Reshaping a helical minibinder against a phosphate transporter's binding protein

We began with a minibinder of 68 residues, whose two helices lay across the surface of its target, a phosphate ABC transporter substrate-binding protein from Pseudomonadota. Every structure and outcome here was computed, and none was measured in an experiment.

The target sequence was: MRTLLTGLCAVAAMALLTARAAEPRRAPQLVVIVHPSSGVDALTPADAVNIFMGRYRRLPSGLAAFPIDIGDRSPEREAFYRRIVRKDLAEIDAYWARLVFSGQTSPPLKVPDDRAAVRLVASNPAAIAYVDRSAVDGSVKVVLDLGAGP

The starting binder was: SLEELEEAMRAMLKFMFAMMEKMMEEMPKSDDKGQGDEMMDMLAFMVSFYHKFRQDFDKLEDKLEELQ

From the binder's first helix, Phe17 rested on the target's Ser106, Pro107 and Leu109, while Met24 followed the stretch from Leu109 to Pro112. The helices converged on the target's Phe66 through binder residues Met20, Val47 and Tyr50. On the second helix, Met40 and Leu43 leaned against a target helix around Leu120. Salt bridges flanked this largely nonpolar middle: the binder's Asp37 and Asp41 paired with the target's Arg119, and the binder's Asp58 and Glu61 reached a target loop bearing Arg57 and Arg58. Each round was built on the running best and compared with it.

Round one tried S30E+D58Q. Were the binder to take on this pair, the predicted result would be a loss of binding strength. The binder's Ser30, in a loop, had grazed the target's Arg115, and Asp58 had paired with the target's Arg57 and Arg58. Glutamine removed that charge attraction, a possible cost, but the variant could not be placed reliably, and either substitution might have been responsible.

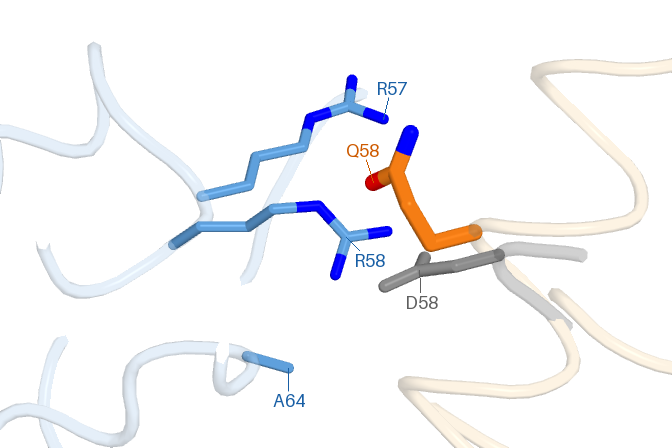
D58Q beside the target's Arg57, Arg58 and Ala64, with the old side chain gray, the new one orange and target residues blue. Dashes in these pictures mark polar contacts in a single prediction; the text counts only contacts that most of the models share.

In round two, adding K14E+F17Y to the first helix was expected to make binding weaker. Lys14 had only brushed the target's Gly103, whereas Phe17 had sat against the target's Ser106, Pro107 and Leu109. One substitution reversed a charge and the other put a hydroxyl on the ring. With no dependable model of the complex, the cause stayed open.

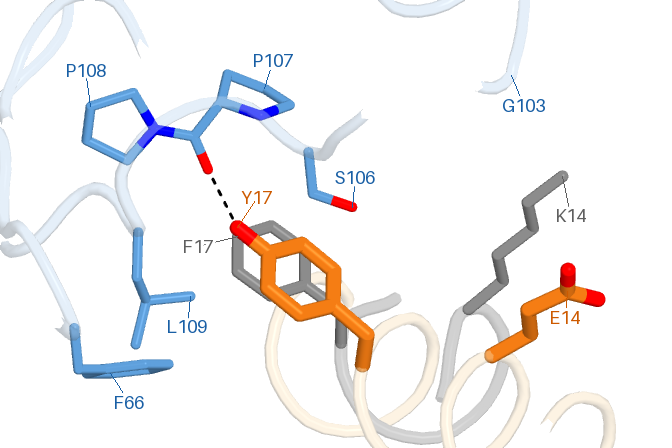
K14E+F17Y with the target's Phe66, Gly103 and Ser106 through Leu109.

Round three brought K33I, and the modelled interaction was essentially undisturbed. Neither lysine nor isoleucine at this spot on the second helix kept any lasting contact with the target, which probably explained the indifference. The starting design remained the running best.

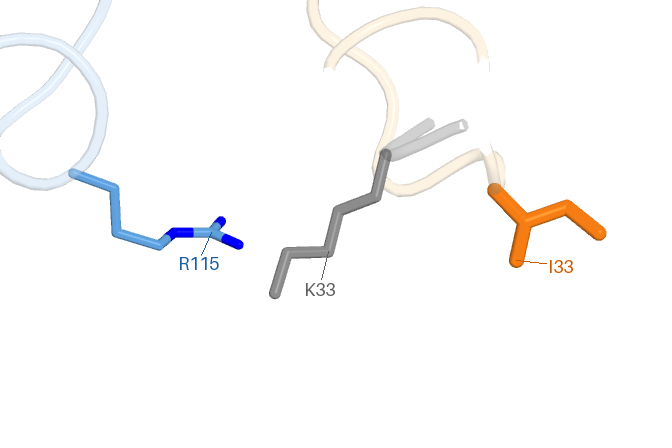
K33I shown with the target's Arg115.

Were the binder to take on R10F+E61K, as in round four, the predicted result would be poorer binding. Arg10, on the first helix, had skimmed the target's Gly103 and Gln104, and Glu61 had formed a salt bridge with the target's Arg57. A lysine might repel that arginine, but the variant's placement was uncertain and the new phenylalanine could also have contributed.

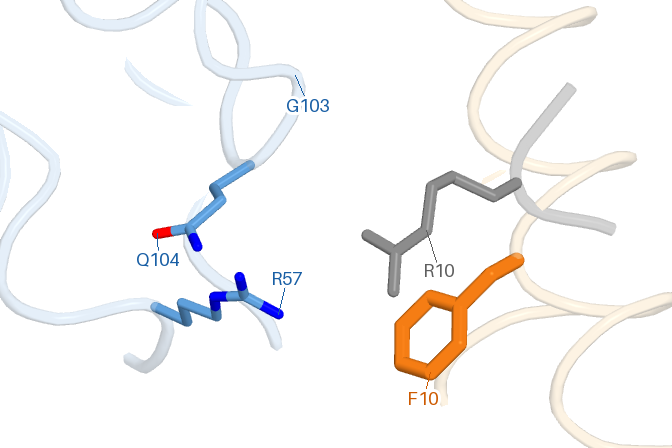
R10F shown with the target's Arg57, Gly103 and Gln104.

Adding F17S+K33Y in round five was expected to weaken binding. No trustworthy bound arrangement emerged. Serine was much too small to cover the target's Pro107 and Leu109 as the ring had, and binder position 33 had already tolerated isoleucine, so suspicion fell on the serine, though it was never tested alone.

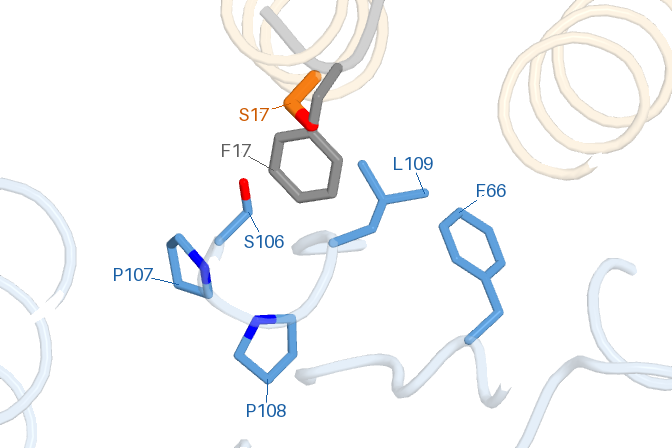
F17S with the target's Phe66 and Ser106 through Leu109.

With D37A+D58W in round six, the computed interaction held about level. Ala37 gave up the aspartate's salt bridge and backbone hydrogen bond to the target's Arg119, and the bridge from the binder's Asp41 went too. Trp58 lay against the target's Arg57, Arg58 and Ala64, while the binder's Arg54 lost both its hydrogen bond and its like-charge encounter with that Arg57. Aromatic rings can stack well on arginines, so new packing may have offset lost charge pairs. Neither substitution was kept.

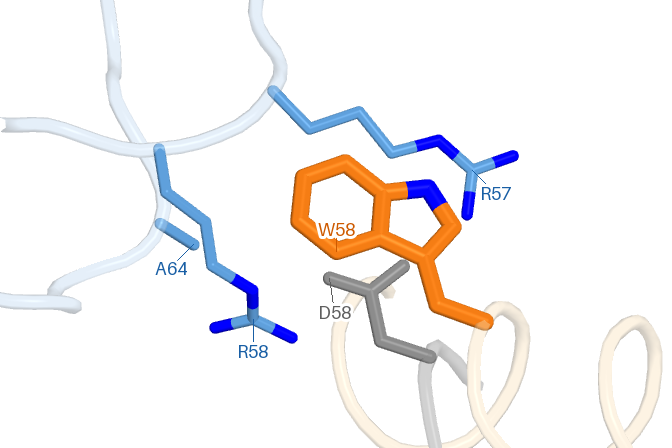
D58W beside the target's Arg57, Arg58 and Ala64.

Round seven tried F17M+L43H, and the predicted result was a drop in binding. Methionine replaced a rigid ring with a flexible chain, and histidine put a polar group where the binder's Leu43 had met the target's Leu120. Either could have disturbed nonpolar packing, but the complex was too uncertain to tell.

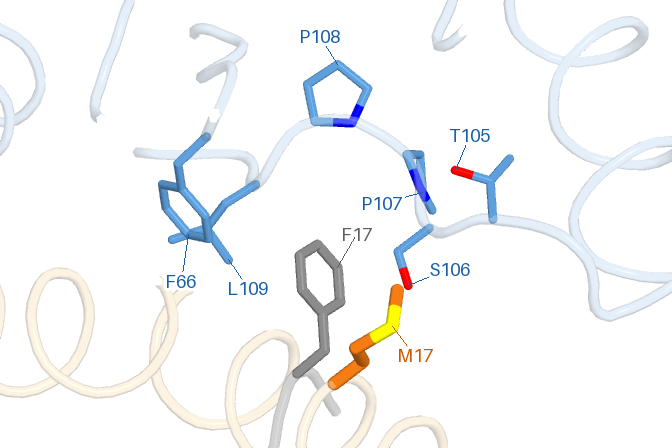
F17M, overlaid on the earlier design's pose, with the target's Phe66 and Thr105 through Leu109.

In round eight, adding E21Q to the first helix was expected to make binding tighter. Glu21 had hardly reached the target's Pro107 and Leu109. Gln21 settled against the target's Leu109 and Lys110 and formed a hydrogen bond to the backbone of that lysine. An amide can donate a hydrogen bond where a carboxylate cannot, which plausibly suited this target strand. This became the running best.

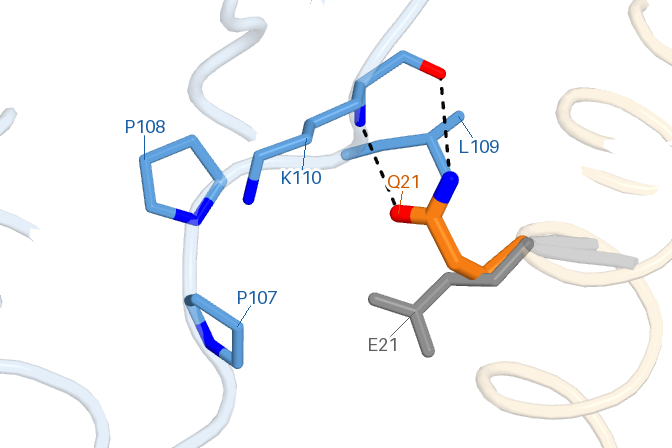
E21Q beside the target's Pro107, Pro108, Leu109 and Lys110.

Due to D58K, in round nine, the predicted interaction was severely undermined. The binder's Asp58 had been paired with the target's Arg57 and Arg58, and with lysine there the binder found no convincing seat. This substitution stood alone, so the loss belonged to it, most likely through repulsion between positive charges.

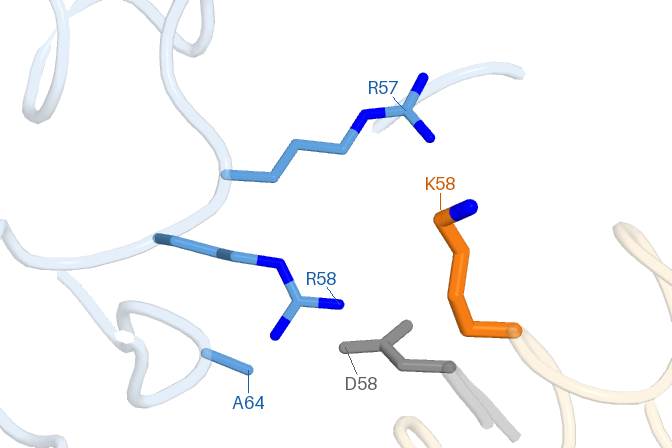
D58K beside the target's Arg57, Arg58 and Ala64.

Were the binder to take on round ten's F17L+R54E, the predicted result would be a large loss of binding. Besides removing the Phe17 ring, this replaced Arg54, which had touched the target's Ala64 and hydrogen bonded to the target backbone at Arg57 and Ala65. You might expect an acid to be welcome near that arginine, yet no reliable complex was obtained.

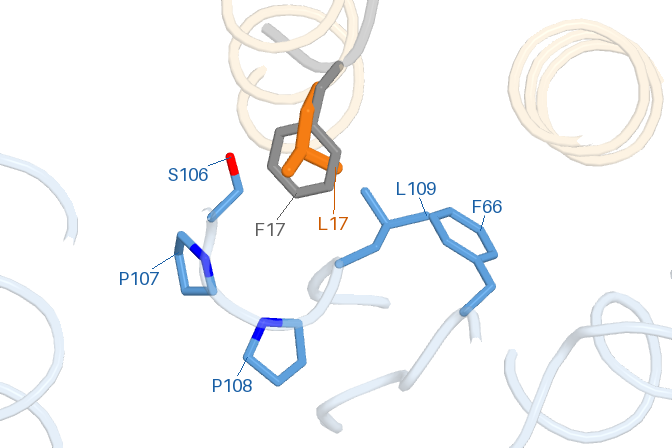
F17L, from the paired substitution, with the target's Phe66 and Ser106 through Leu109.

Adding F17L by itself, in round eleven, was expected to make little difference to binding. Leucine traded the ring's contacts with the target's Ser106, Pro107 and Leu109 for packing against the target's Phe66, and was not retained. That pointed to R54E as the trouble in the previous round, perhaps because a carboxylate sat badly among the target's backbone carbonyl oxygens.

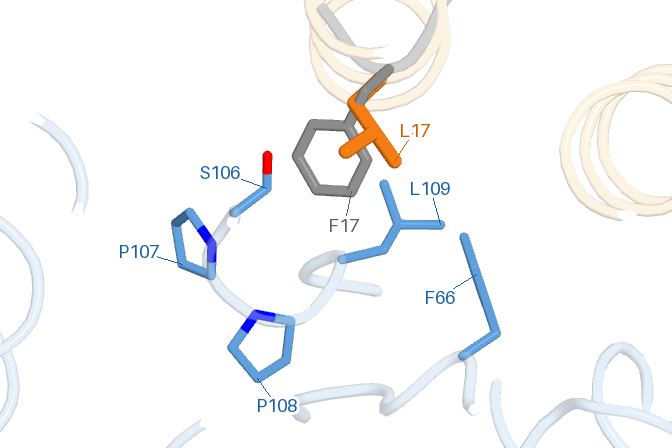
F17L alone, with the target's Phe66 and Ser106 through Leu109.

Due to F17H+V47L, in round twelve, the modelled interaction was reinforced. His17 nestled against the target's Phe66, Ser106 and Pro107 and hydrogen bonded to that proline's backbone, something a phenylalanine ring could not do. Leu47 kept valine's partners, the target's Phe66 and Asn124, although the binder's Ser48 lost its backbone hydrogen bond to that asparagine. The histidine bond was an appealing explanation, but the larger leucine may also have helped. Both were carried forward.

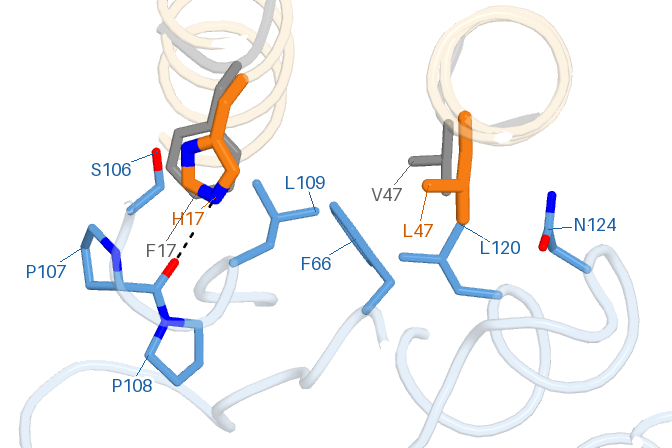
F17H+V47L with the target's Phe66, Ser106 through Leu109, Leu120 and Asn124.

Round thirteen tried M27Y+A44I, and the predicted result was an improvement in binding. Tyr27, late in the first helix, kept methionine's contact with the target's Pro112, while the binder's Met24 let go of it. On the second helix, Ala44 had scarcely reached the target's Leu120 and Ser123, whereas Ile44 pressed against that serine. Bulkier side chains may have filled the interface better, and the pair joined the running best with the credit undivided.

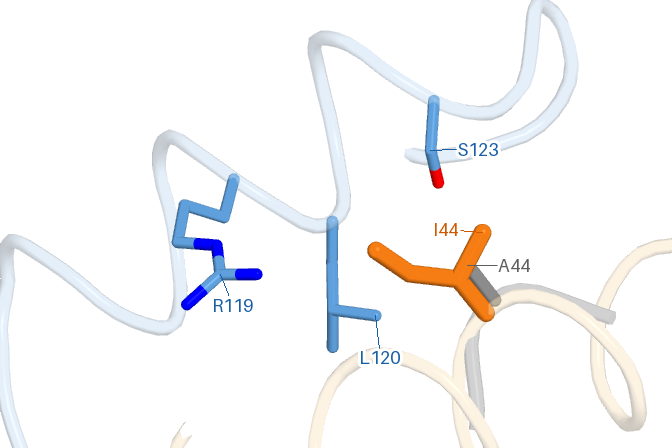
A44I beside the target's Arg119, Leu120 and Ser123.

Adding M40R+R54D in round fourteen was expected to make binding far weaker. Met40 had lain against the target's Ala116, Arg119 and Leu120, a partly greasy, positively charged patch that seemed a poor home for arginine. Aspartate again put an acid where the binder's Arg54 had bonded to the target backbone. Both were plausible liabilities, but the new contacts could not be read with confidence.

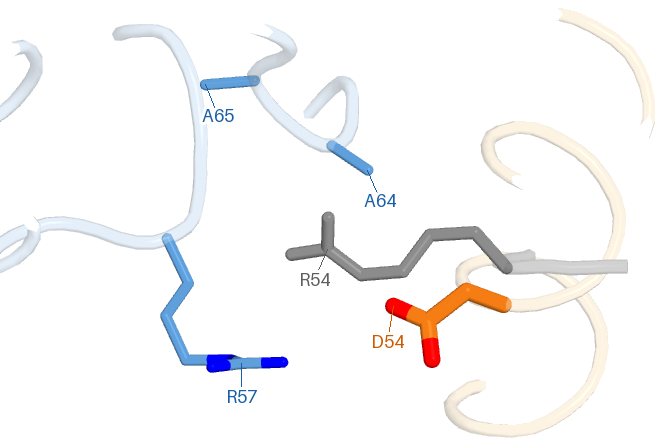
R54D, overlaid on the earlier design's pose, with the target's Arg57, Ala64 and Ala65.

Due to L43T, in round fifteen, the computed interaction was strengthened. The local contacts did not explain this, since leucine had rested on the target's Leu120 and threonine merely grazed it. Elsewhere, however, the binder's Met20 gained contact with the target's Leu109, and the binder's Pro28 with the target's Pro112. Perhaps the smaller side chain let the first helix settle closer. Thr43 was kept.

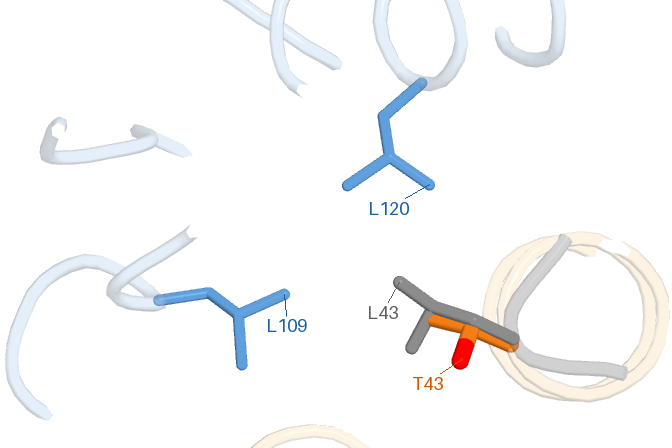
L43T shown with the target's Leu109 and Leu120.

Were the binder to take on Y50H, as in round sixteen, the predicted result would be no real change in binding. Histidine lay against the target's Phe66 just as tyrosine had, suggesting that either ring could serve on this part of the second helix. The running best retained tyrosine.

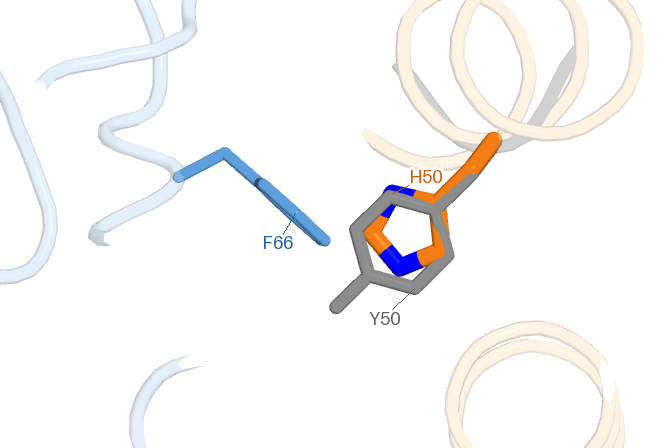
Y50H beside the target's Phe66.

In round seventeen, adding P28G+R54N was expected to tighten binding. Curiously, both positions touched the target less: Gly28, at the end of the first helix, only brushed the target's Pro112, and Asn54 gave up arginine's backbone hydrogen bonds for faint contact with the target's Ala64 and Ala65. Their neighbours gained, however. The binder's Tyr27 reached the target's Ala116, and the binder's Gln55 met the target's Leu63 and hydrogen bonded to the backbone of Ala64. Removing a positive charge near the target's Arg57 may have helped, as may a more flexible helix end. Both substitutions went forward.

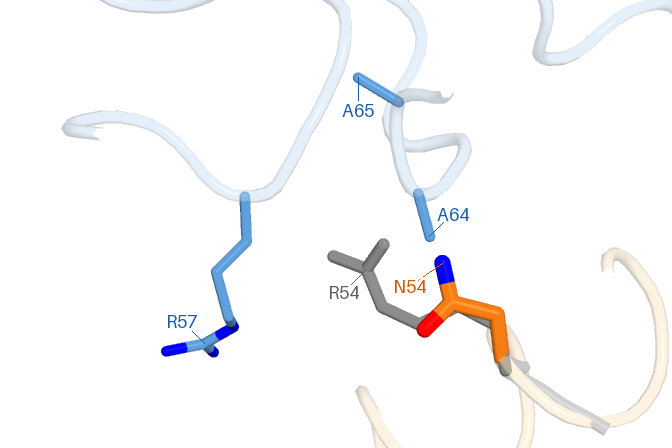
R54N beside the target's Arg57, Ala64 and Ala65.

With Y50H+D58V in round eighteen, the modelled interaction was largely undisturbed. His50 again met the target's Phe66. Val58 exchanged the aspartate's salt bridges for packing against the target's Arg58 and Ala64, while the binder's Glu61 picked up packing and a salt bridge with the target's Arg57, possibly in compensation. The running best stayed as it was.

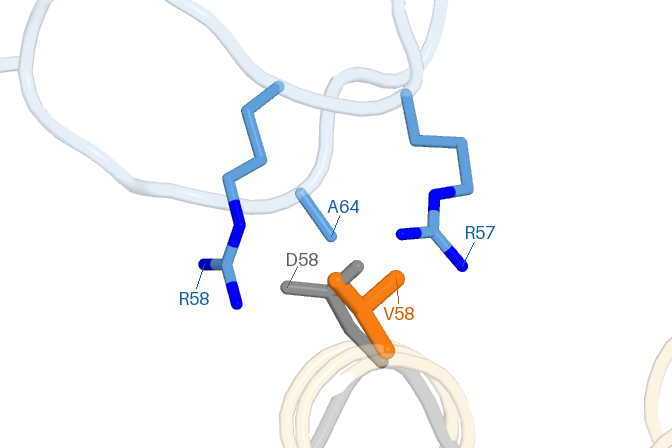
D58V beside the target's Arg57, Arg58 and Ala64.

The overall best was therefore the design from round seventeen, carrying F17H+E21Q+M27Y+P28G+L43T+A44I+V47L+R54N. It was predicted to bind far better than the start, with a confidently modelled interface.

Its sequence was: SLEELEEAMRAMLKFMHAMMQKMMEEYGKSDDKGQGDEMMDMTIFMLSFYHKFNQDFDKLEDKLEELQ

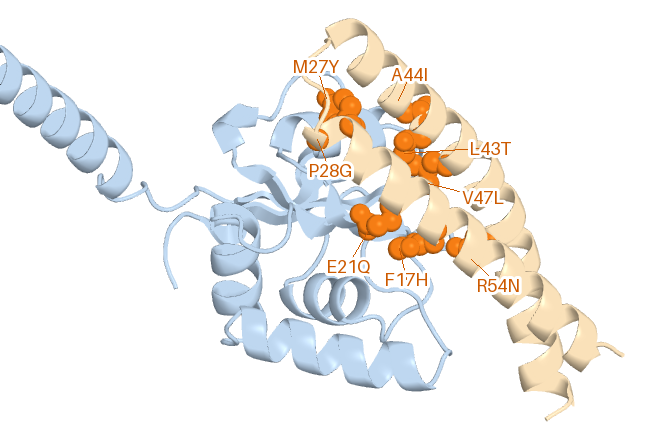
The whole final complex, with the target pale blue, the binder pale orange and side chains that differ from the start as orange spheres.

So what did this target want from a binder? The predictions favored a nonpolar middle, with binder residues Met20, Leu47 and a ring at 50 around the target's Phe66, and binder residues Tyr27, Met40 and Ile44 covering the target from Pro112 to Ser123. They favored neutral polar side chains that could hydrogen bond to the target backbone, namely the binder's His17, Gln21 and Gln55. Bigger was not always better: threonine outdid leucine at binder position 43, and asparagine at 54 did well together with glycine at 28.

Toward the edges, the favored design set acids against arginines, with the binder's Asp37 facing the target's Arg119, and the binder's Asp58, Asp62 and Glu65 facing the target's Arg57 and Arg58, although tryptophan or valine at 58 was tolerated in paired substitutions. The clearest things to avoid, by these predictions, were a positive charge at binder position 58 and an acid at 54. Positive charges at 40 and 61 were also suspect, though they were seen only alongside other substitutions.